A minibinder against a bacterial tetratricopeptide repeat protein

The binder covers a largely helical surface of its target, a bacterial tetratricopeptide repeat protein. Basic side chains and methionines lie near the target's N-terminus, with an exposed phenylalanine and more nonpolar residues farther along. The 70-residue minibinder lays two helices across this surface. All structures and outcomes here are computed predictions, and none is an experimental measurement.

Target sequence: MSKRLLMLEKMTRDGSKDPFHWYALALEYAGQGRHDDALATFGALRSMDPAYVPMYLMAGTMLVKAGRLDEGRAWLVDGIGAARSKGDQHALSELQQALAGAGGGDDDDA

Starting binder sequence: SDIEDMTPAELALFRKIERLMKRYMKRLKKLLKELAEGPGIPMSYRGLAKVYEEAMEGFDEEVAELEAQA

Folding the sequences together gives this model.
Amino acid sequence: MSKRLLMLEKMTRDGSKDPFHWYALALEYAGQGRHDDALATFGALRSMDPAYVPMYLMAGTMLVKAGRLDEGRAWLVDGIGAARSKGDQHALSELQQALAGAGGGDDDDA
Amino acid sequence: SDIEDMTPAELALFRKIERLMKRYMKRLKKLLKELAEGPGIPMSYRGLAKVYEEAMEGFDEEVAELEAQA
């Protein structure tokens, strides 16, 4: 039984306004393969700190690995926008690489 | 909330574990800041996962010790 998960759930469920608590909970869920729980937690984090670029990479990559390509690509595209706004060239490169791997090819607007 | 259903003894243990988690979270936050600000190590999916597991290592063992003493 993971005591980390239990404590993180209780801290966030008690109305924590600290985005970092939500980020840690999402990482714990993802590490356990609980993808829907992690995604919901990343969604809550996004409401608190939409400029926190690493969550987009984590959520997007997790969804792509789970075969949820459209959802994963949407998170990665939003992450690219956030990285550009912050001038974070390293995160931008990571997100662009992840998006390319999720596409398997280029889907042009037709 | 599960807190409202706790006996006084359960609440005391919960607060000890909560303080313990807050110490581990401070350690994690410091390590993540060092990762993000380091010139040679970009923040990546694998880097974030590895830092998290390293920072939280030992937490479950310390909780088990607190539970055994309760």

Each variant is made from, and compared with, the template, meaning the best design so far. The starting binder is the first template.

Variant 1. Binder Glu18 to Arg and Met25 to Glu, both in helix 1. Glu18 rests against target Met7, while Met25 sits among target Leu8, Phe20, His21 and Ala24. Predicted affinity decreases. The variant has no reliable placement on the target, so its new contacts are unknown. A carboxylate in the mostly nonpolar Met25 site is a plausible cost, but the effects of the two substitutions cannot be separated.

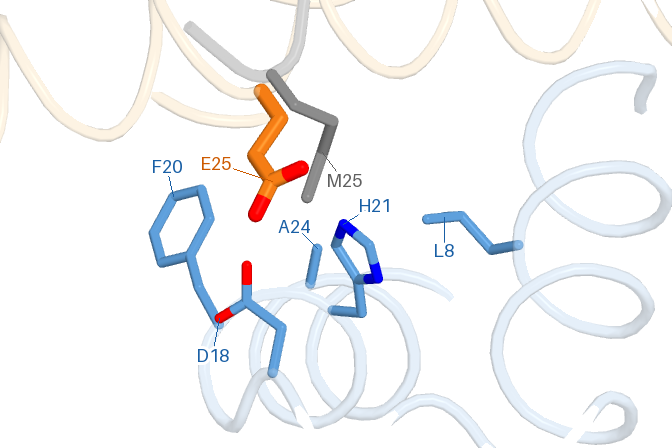
Met25 to Glu, overlaid on the template's pose near target Leu8, Phe20, His21 and Ala24, with the old side chain gray, the new one orange and target residues blue. Here and below, any dashes link polar atoms that lie close in one sampled model; the text counts only contacts that most of the models share.

Variant 2. Binder Phe59 to Asp, in helix 2, where the ring lies against target Lys3 and Arg4. The substitution is predicted to weaken binding greatly, and no dependable bound structure emerges. Although an acid might seem suited to two basic residues, lysine and arginine also have long hydrocarbon stems. These probably favor a broad nonpolar partner here.

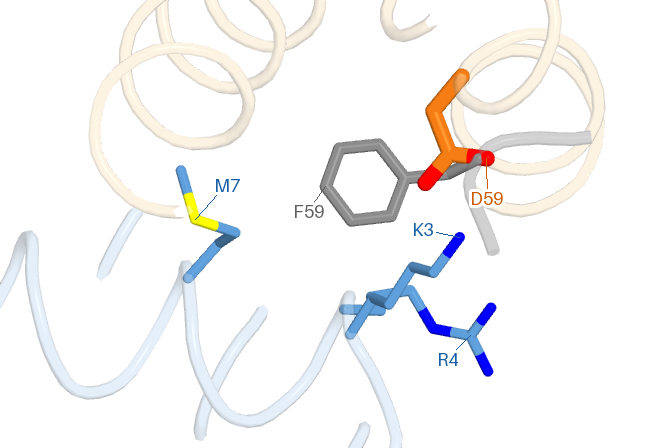
Phe59 to Asp, beside target Lys3, Arg4 and Met7.

Variant 3. Binder Tyr52 to Glu, in helix 2. The tyrosine touches target Ala24, Leu27 and Glu28 and forms a hydrogen bond with Glu28. The change is computed to be unfavorable, and the binder's position becomes uncertain. Glutamate likely gives up the ring's nonpolar contact while bringing a negative charge toward Glu28.

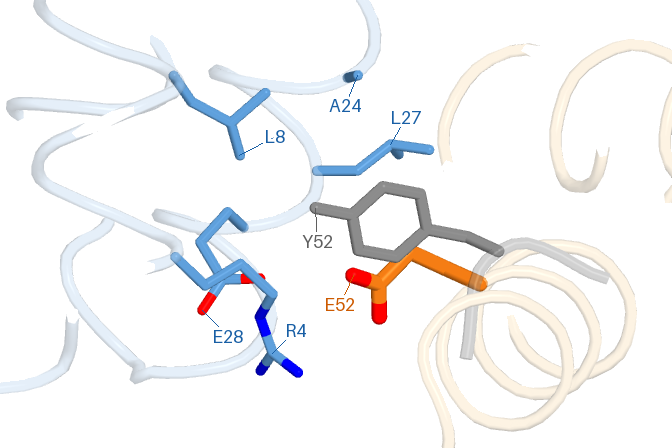
Tyr52 to Glu, with target Ala24, Leu27 and Glu28.

Variant 4. Binder Tyr52 to Met and Phe59 to Glu. The first ring meets target Ala24, Leu27 and Glu28, and the second meets Lys3 and Arg4. Predicted affinity decreases sharply, with no trustworthy contacts to inspect. The result resembles that of the other acid at position 59, although the loss of the Tyr52 ring and hydrogen bond may also contribute.

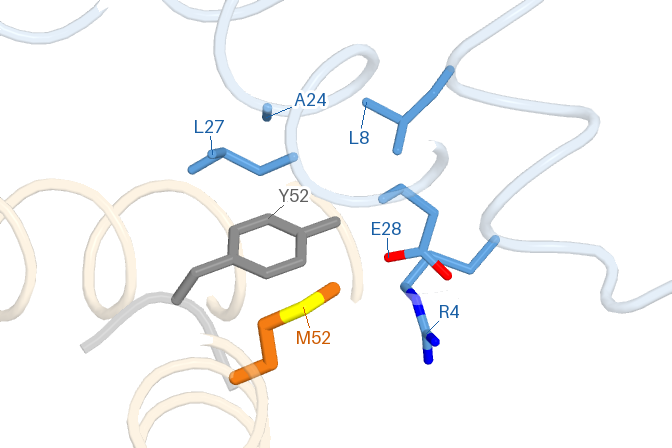
Tyr52 to Met, near target Ala24, Leu27 and Glu28.

Variant 5. Binder Ser44 to Arg and Met56 to Asp. Ser44 is a loop residue with no consistent target contact, while Met56 in helix 2 lies along target Arg4. The modelled interface deteriorates severely, leaving the bound arrangement unresolved. Losing nonpolar cover for Arg4 is a reasonable explanation, but an effect of the new arginine cannot be excluded.

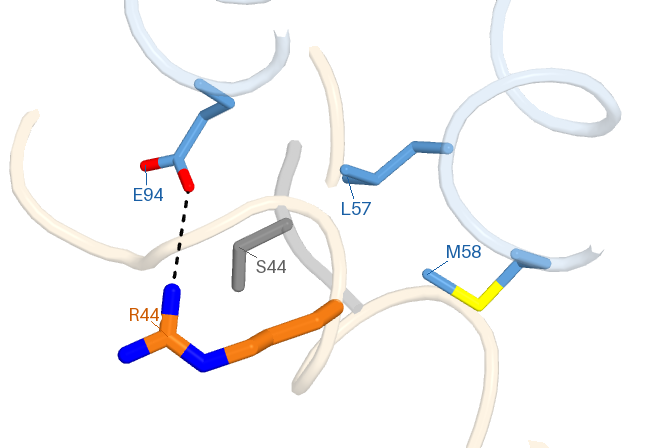
Ser44 to Arg, with target Leu57, Met58 and Glu94.

Variant 6. Binder Leu48 to Ile and Tyr52 to Asp, both in helix 2. Leu48 touches target Met58, and Tyr52 occupies the patch formed by target Ala24, Leu27 and Glu28. The pair is predicted to weaken binding. The new side chains cannot be located with confidence. As in variant 3, an acid probably suits position 52 poorly, and the effect of isoleucine alone is unknown.

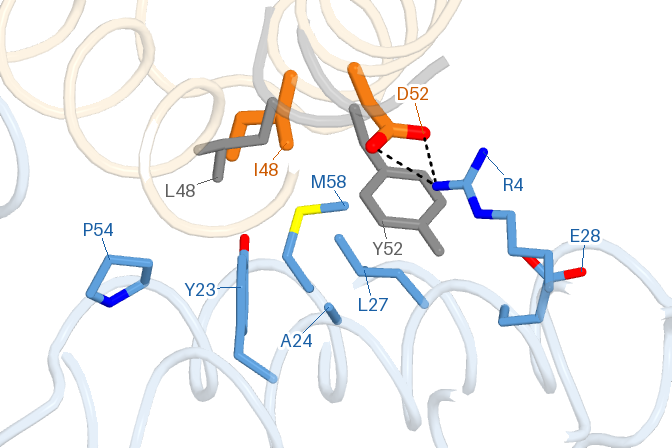
Tyr52 to Asp and Leu48 to Ile, with target Ala24, Leu27, Glu28 and Met58.

Variant 7. Binder Met21 to Val. From helix 1, this methionine reaches among target Arg4, Met7, Leu8 and Met11. The substitution is computed to be strongly unfavorable and yields no well-defined complex. Nonpolar character alone appears insufficient: valine is probably too short to fill the space, and its branching is less suited to a helix.

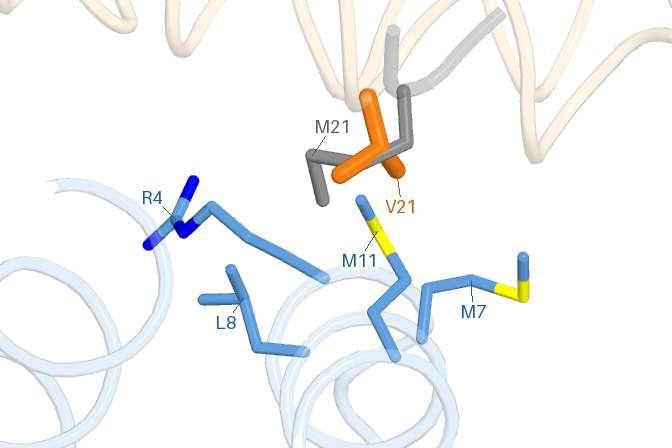
Met21 to Val, among target Arg4, Met7, Leu8 and Met11.

Variant 8. Binder Asp2 to Ser, in the N-terminal loop, where the aspartate forms a salt bridge with target Lys10. Predicted affinity is essentially unchanged, and the template keeps Asp2. Serine only grazes Lys10. The salt bridge seems to contribute little, as is common for charge pairs at a flexible chain end.

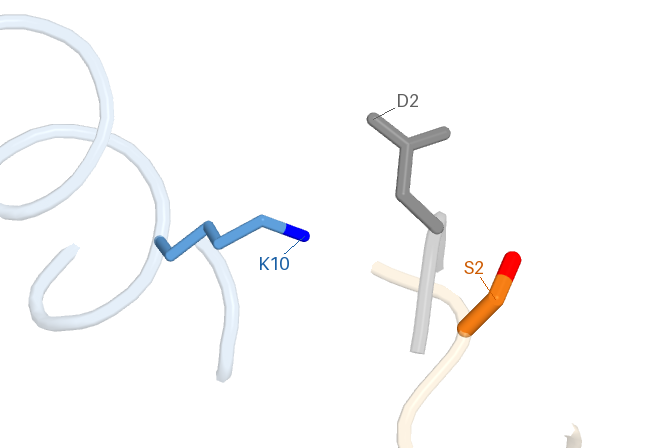
Asp2 to Ser, beside target Lys10.

Variant 9. Binder Lys29 to Ile and Phe59 to Glu. Lys29 in helix 1 leans on target Phe20, and Phe59 covers target Lys3 and Arg4. The modelled interface deteriorates greatly, and no clear binding mode remains. Every variant with an acid at position 59 shows a large predicted loss, which makes that substitution the likelier cause, though this pair does not isolate it.

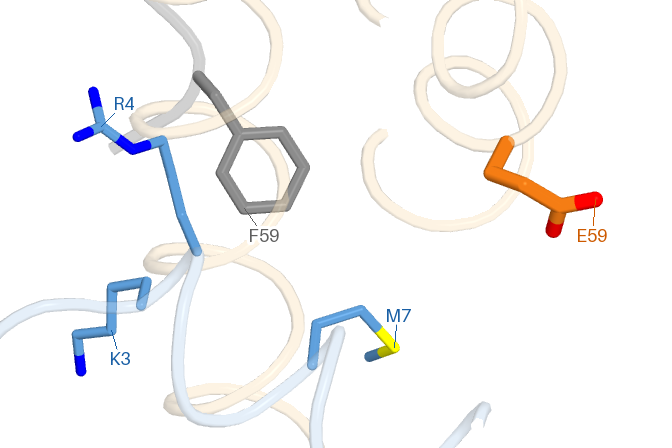
Phe59 to Glu, overlaid on the template's pose near target Lys3, Arg4 and Met7.

Variant 10. Binder Glu53 to Leu, in helix 2. The glutamate forms a salt bridge with target Arg4 but also lies near the like charge of target Glu28. Predicted affinity decreases steeply, and the binder cannot be placed reliably. The pairing with Arg4 apparently matters more than any repulsion from Glu28. Unlike position 59, this position seems to offer an acid useful geometry.

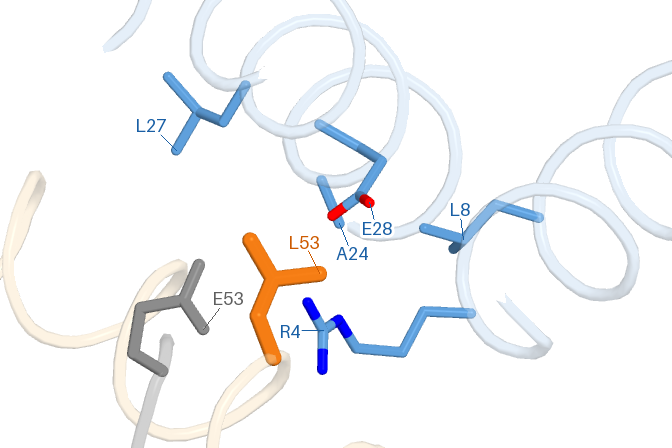
Glu53 to Leu, near target Arg4, Leu27 and Glu28.

Variant 11. Binder Asp60 to Tyr, in helix 2, where the aspartate touches target Lys3. The substitution is predicted to weaken binding. Tyr60 lies against target Arg4 instead, and the binder shifts. Binder Tyr45 leaves target Met58 and gains Val53, Pro54 and Leu57, while binder Glu18 and Leu48 lose target Met7 and Met58, respectively. Accommodating the larger ring may cost more elsewhere than it gains locally.

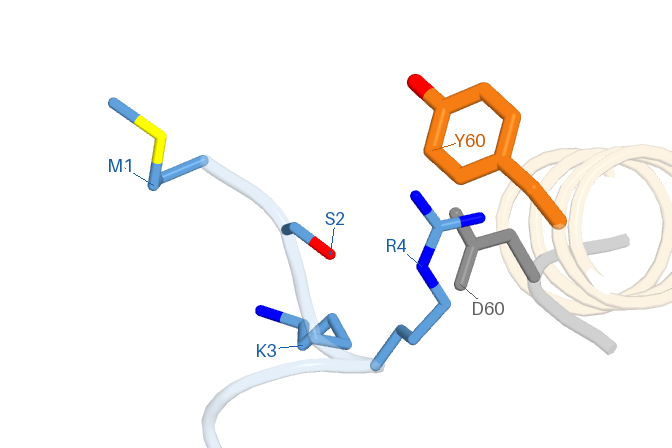
Asp60 to Tyr, beside target Lys3 and Arg4.

Variant 12. Binder Tyr45 to Phe, at the start of helix 2, where the tyrosine contacts target Met58 and Thr61. Predicted affinity increases greatly, and this variant becomes the template. Phe45 keeps both contacts and adds target Lys65. Nearby, binder Met43 gains target Ala91, and binder Leu48 gains target Pro54 and Leu57. Farther away, binder Met25 and Leu28 lose target Leu8 and Phe20, respectively, and binder Glu53 is no longer close to target Glu28. Removing the hydroxyl probably lets the ring and its neighbors settle more easily against a mostly nonpolar patch.

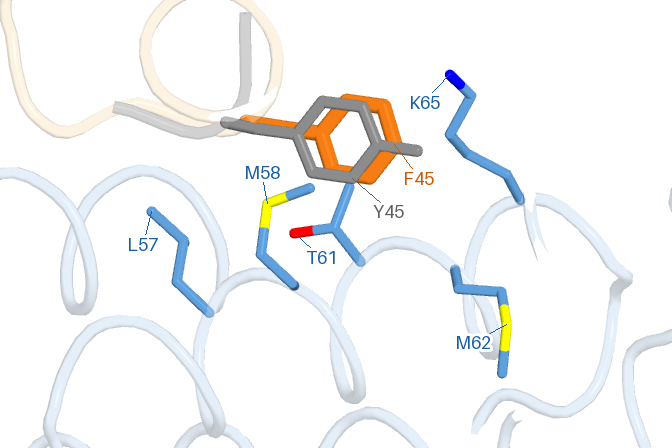
Tyr45 to Phe, with target Leu57, Met58, Thr61 and Lys65.

Variant 13. Binder Phe45 to Pro and Leu48 to Met. In the new template, Phe45 touches target Met58, Thr61 and Lys65, and Leu48 touches target Pro54, Leu57 and Met58. The pair is computed to be highly unfavorable. Pro45 loses Lys65, Met48 retains only Met58, and binder Met43 parts from target Leu57 and Ala91. Helix 1 both gains and loses contacts. Looser packing around the start of helix 2 is the likely cost, and either substitution could cause it.

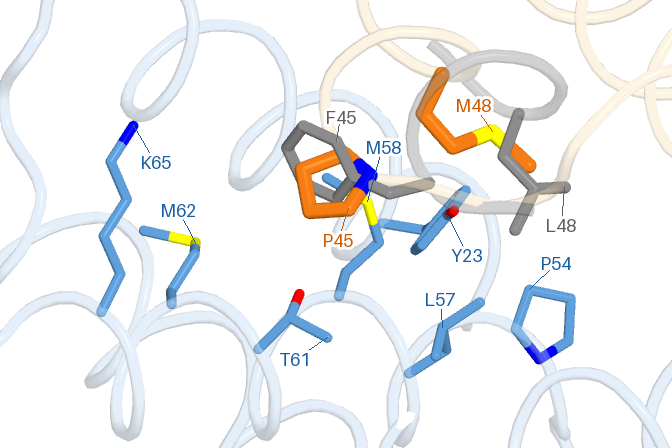
Phe45 to Pro and Leu48 to Met, with target Pro54, Leu57, Met58, Thr61 and Lys65.

Variant 14. Binder Phe45 to Trp, enlarging the ring that meets target Met58, Thr61 and Lys65. The modelled interface deteriorates markedly. Trp45 keeps Met58 and reaches target Ala30, but loses Thr61 and Lys65. Binder Met43 again loses target Leu57 and Ala91, and binder Leu48 loses target Pro54, although helix 1 regains some contacts. Taken with the tyrosine result, this suggests a preference for a moderately sized ring with no polar group.

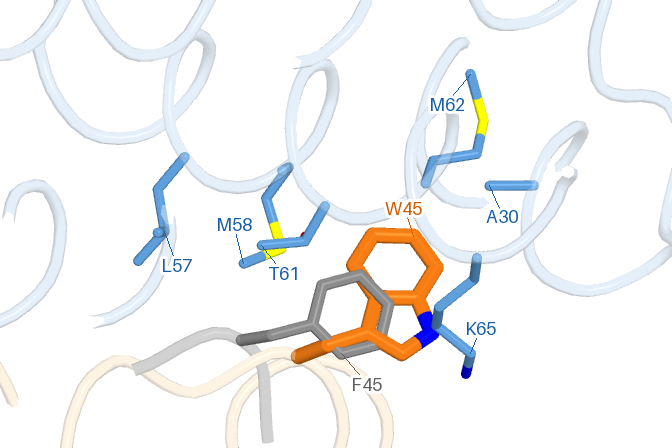
Phe45 to Trp, near target Ala30, Met58, Thr61 and Lys65.

Variant 15. Binder Arg27 to Gln and Ala36 to Gly. Both are in helix 1, and neither consistently touches the target. The pair is predicted to strengthen binding and joins Phe45 in the template. The new residues also lack lasting target contacts, but the binder repositions. Binder Glu18 gains a salt bridge with target Lys10, and binder Met25 and Leu28 recover target Leu8 and Phe20. In exchange, binder Met21 loses target Met11, and binder Met43 loses target Leu57 and Ala91. The effect seems indirect, perhaps through altered charge or flexibility near the helix end, and the contacts do not show which substitution matters.

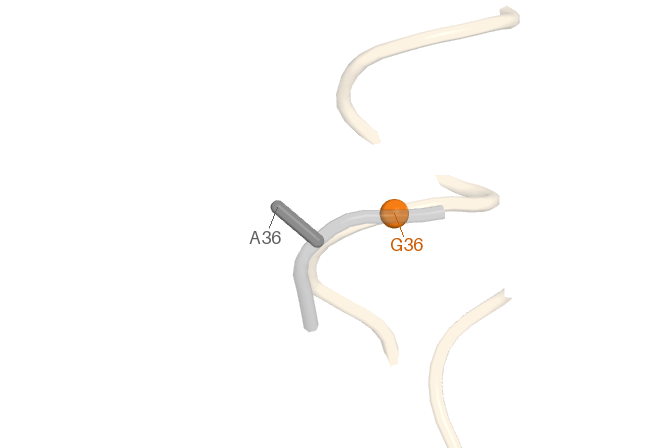
Ala36 to Gly, with no target residue near enough to be drawn.

Variant 16. Binder Lys29 to Ile. In this template, the lysine lies against target Asp18 and Phe20 and forms a salt bridge with Asp18. Predicted affinity decreases. Ile29 keeps only Phe20. Despite some new contacts elsewhere, binder Met25 loses target Leu8 and Ala24, and the backbone hydrogen bond between binder Arg46 and target Glu94 disappears. Lysine probably suits the site because its stem meets the ring while its charge pairs with the acid.

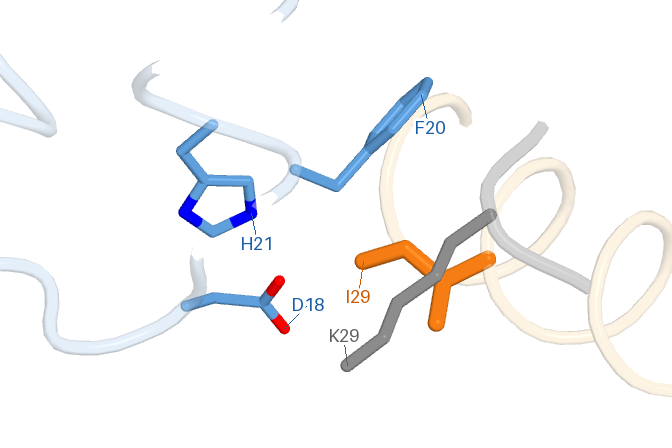
Lys29 to Ile, beside target Asp18, Phe20 and His21.

Variant 17. Binder Asp60 to Gln. The aspartate now forms a salt bridge with target Arg4. The substitution is computed to be unfavorable. Gln60 still touches Arg4 but cannot pair with its charge. Binder Arg46 also loses its backbone hydrogen bond with target Glu94, and binder Tyr52 loses its packing against target Glu28. Since tyrosine also fares worse here, a short acid seems to suit this basic patch.

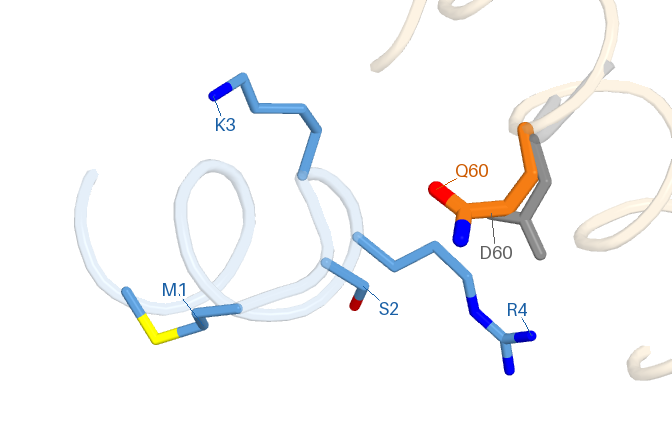
Asp60 to Gln, beside target Lys3 and Arg4.

The best design overall is variant 15, which carries Tyr45 to Phe, Arg27 to Gln and Ala36 to Gly. Its predicted binding is much stronger than that of the starting binder, and its interface is modelled with confidence.

Final binder sequence: SDIEDMTPAELALFRKIERLMKRYMKQLKKLLKELGEGPGIPMSFRGLAKVYEEAMEGFDEEVAELEAQA

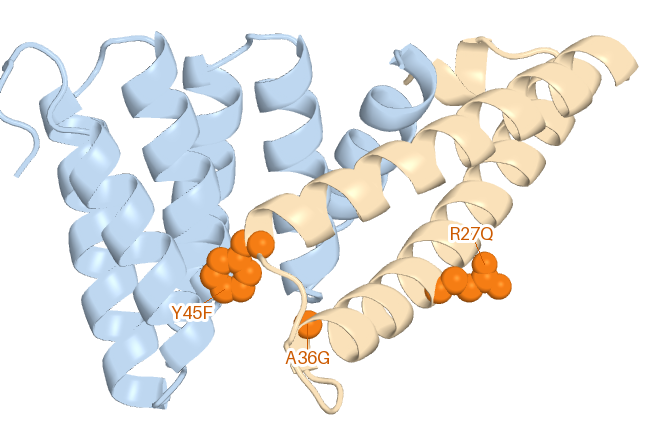
The final complex, with the target pale blue, the binder pale orange and the side chains that differ from the start as orange spheres.

Along binder helix 1, the predictions favor long, largely nonpolar side chains. Met21 reaches target Arg4, Met7 and Leu8, and Met25 fills the site bounded by target Leu8, Met11, Phe20, His21 and Ala24. Binder Lys29 serves both target Phe20 and Asp18. Binder Phe14, Ile17, Leu28 and Leu32 extend this face, though they are untested. Gln27 and Gly36 are favored as a pair, away from the interface.

Along binder helix 2, the predictions favor phenylalanine at position 45, which in the final pose meets target Val53, Pro54, Leu57, Ala91 and Glu94, and tyrosine at 52, which combines nonpolar contact with a hydrogen bond to target Glu28. Target Lys3 and Arg4 appear to want two kinds of partner: nonpolar cover from binder Met56 and Phe59, and acids at 53 and 60 to pair with Arg4.

The predictions disfavor acids in place of the rings at binder positions 52 and 59, and possibly the methionines at 25 and 56, where the evidence comes only from paired substitutions. They also argue against valine at 21, a larger or more polar ring at 45, and removing the charges at 29, 53 or 60.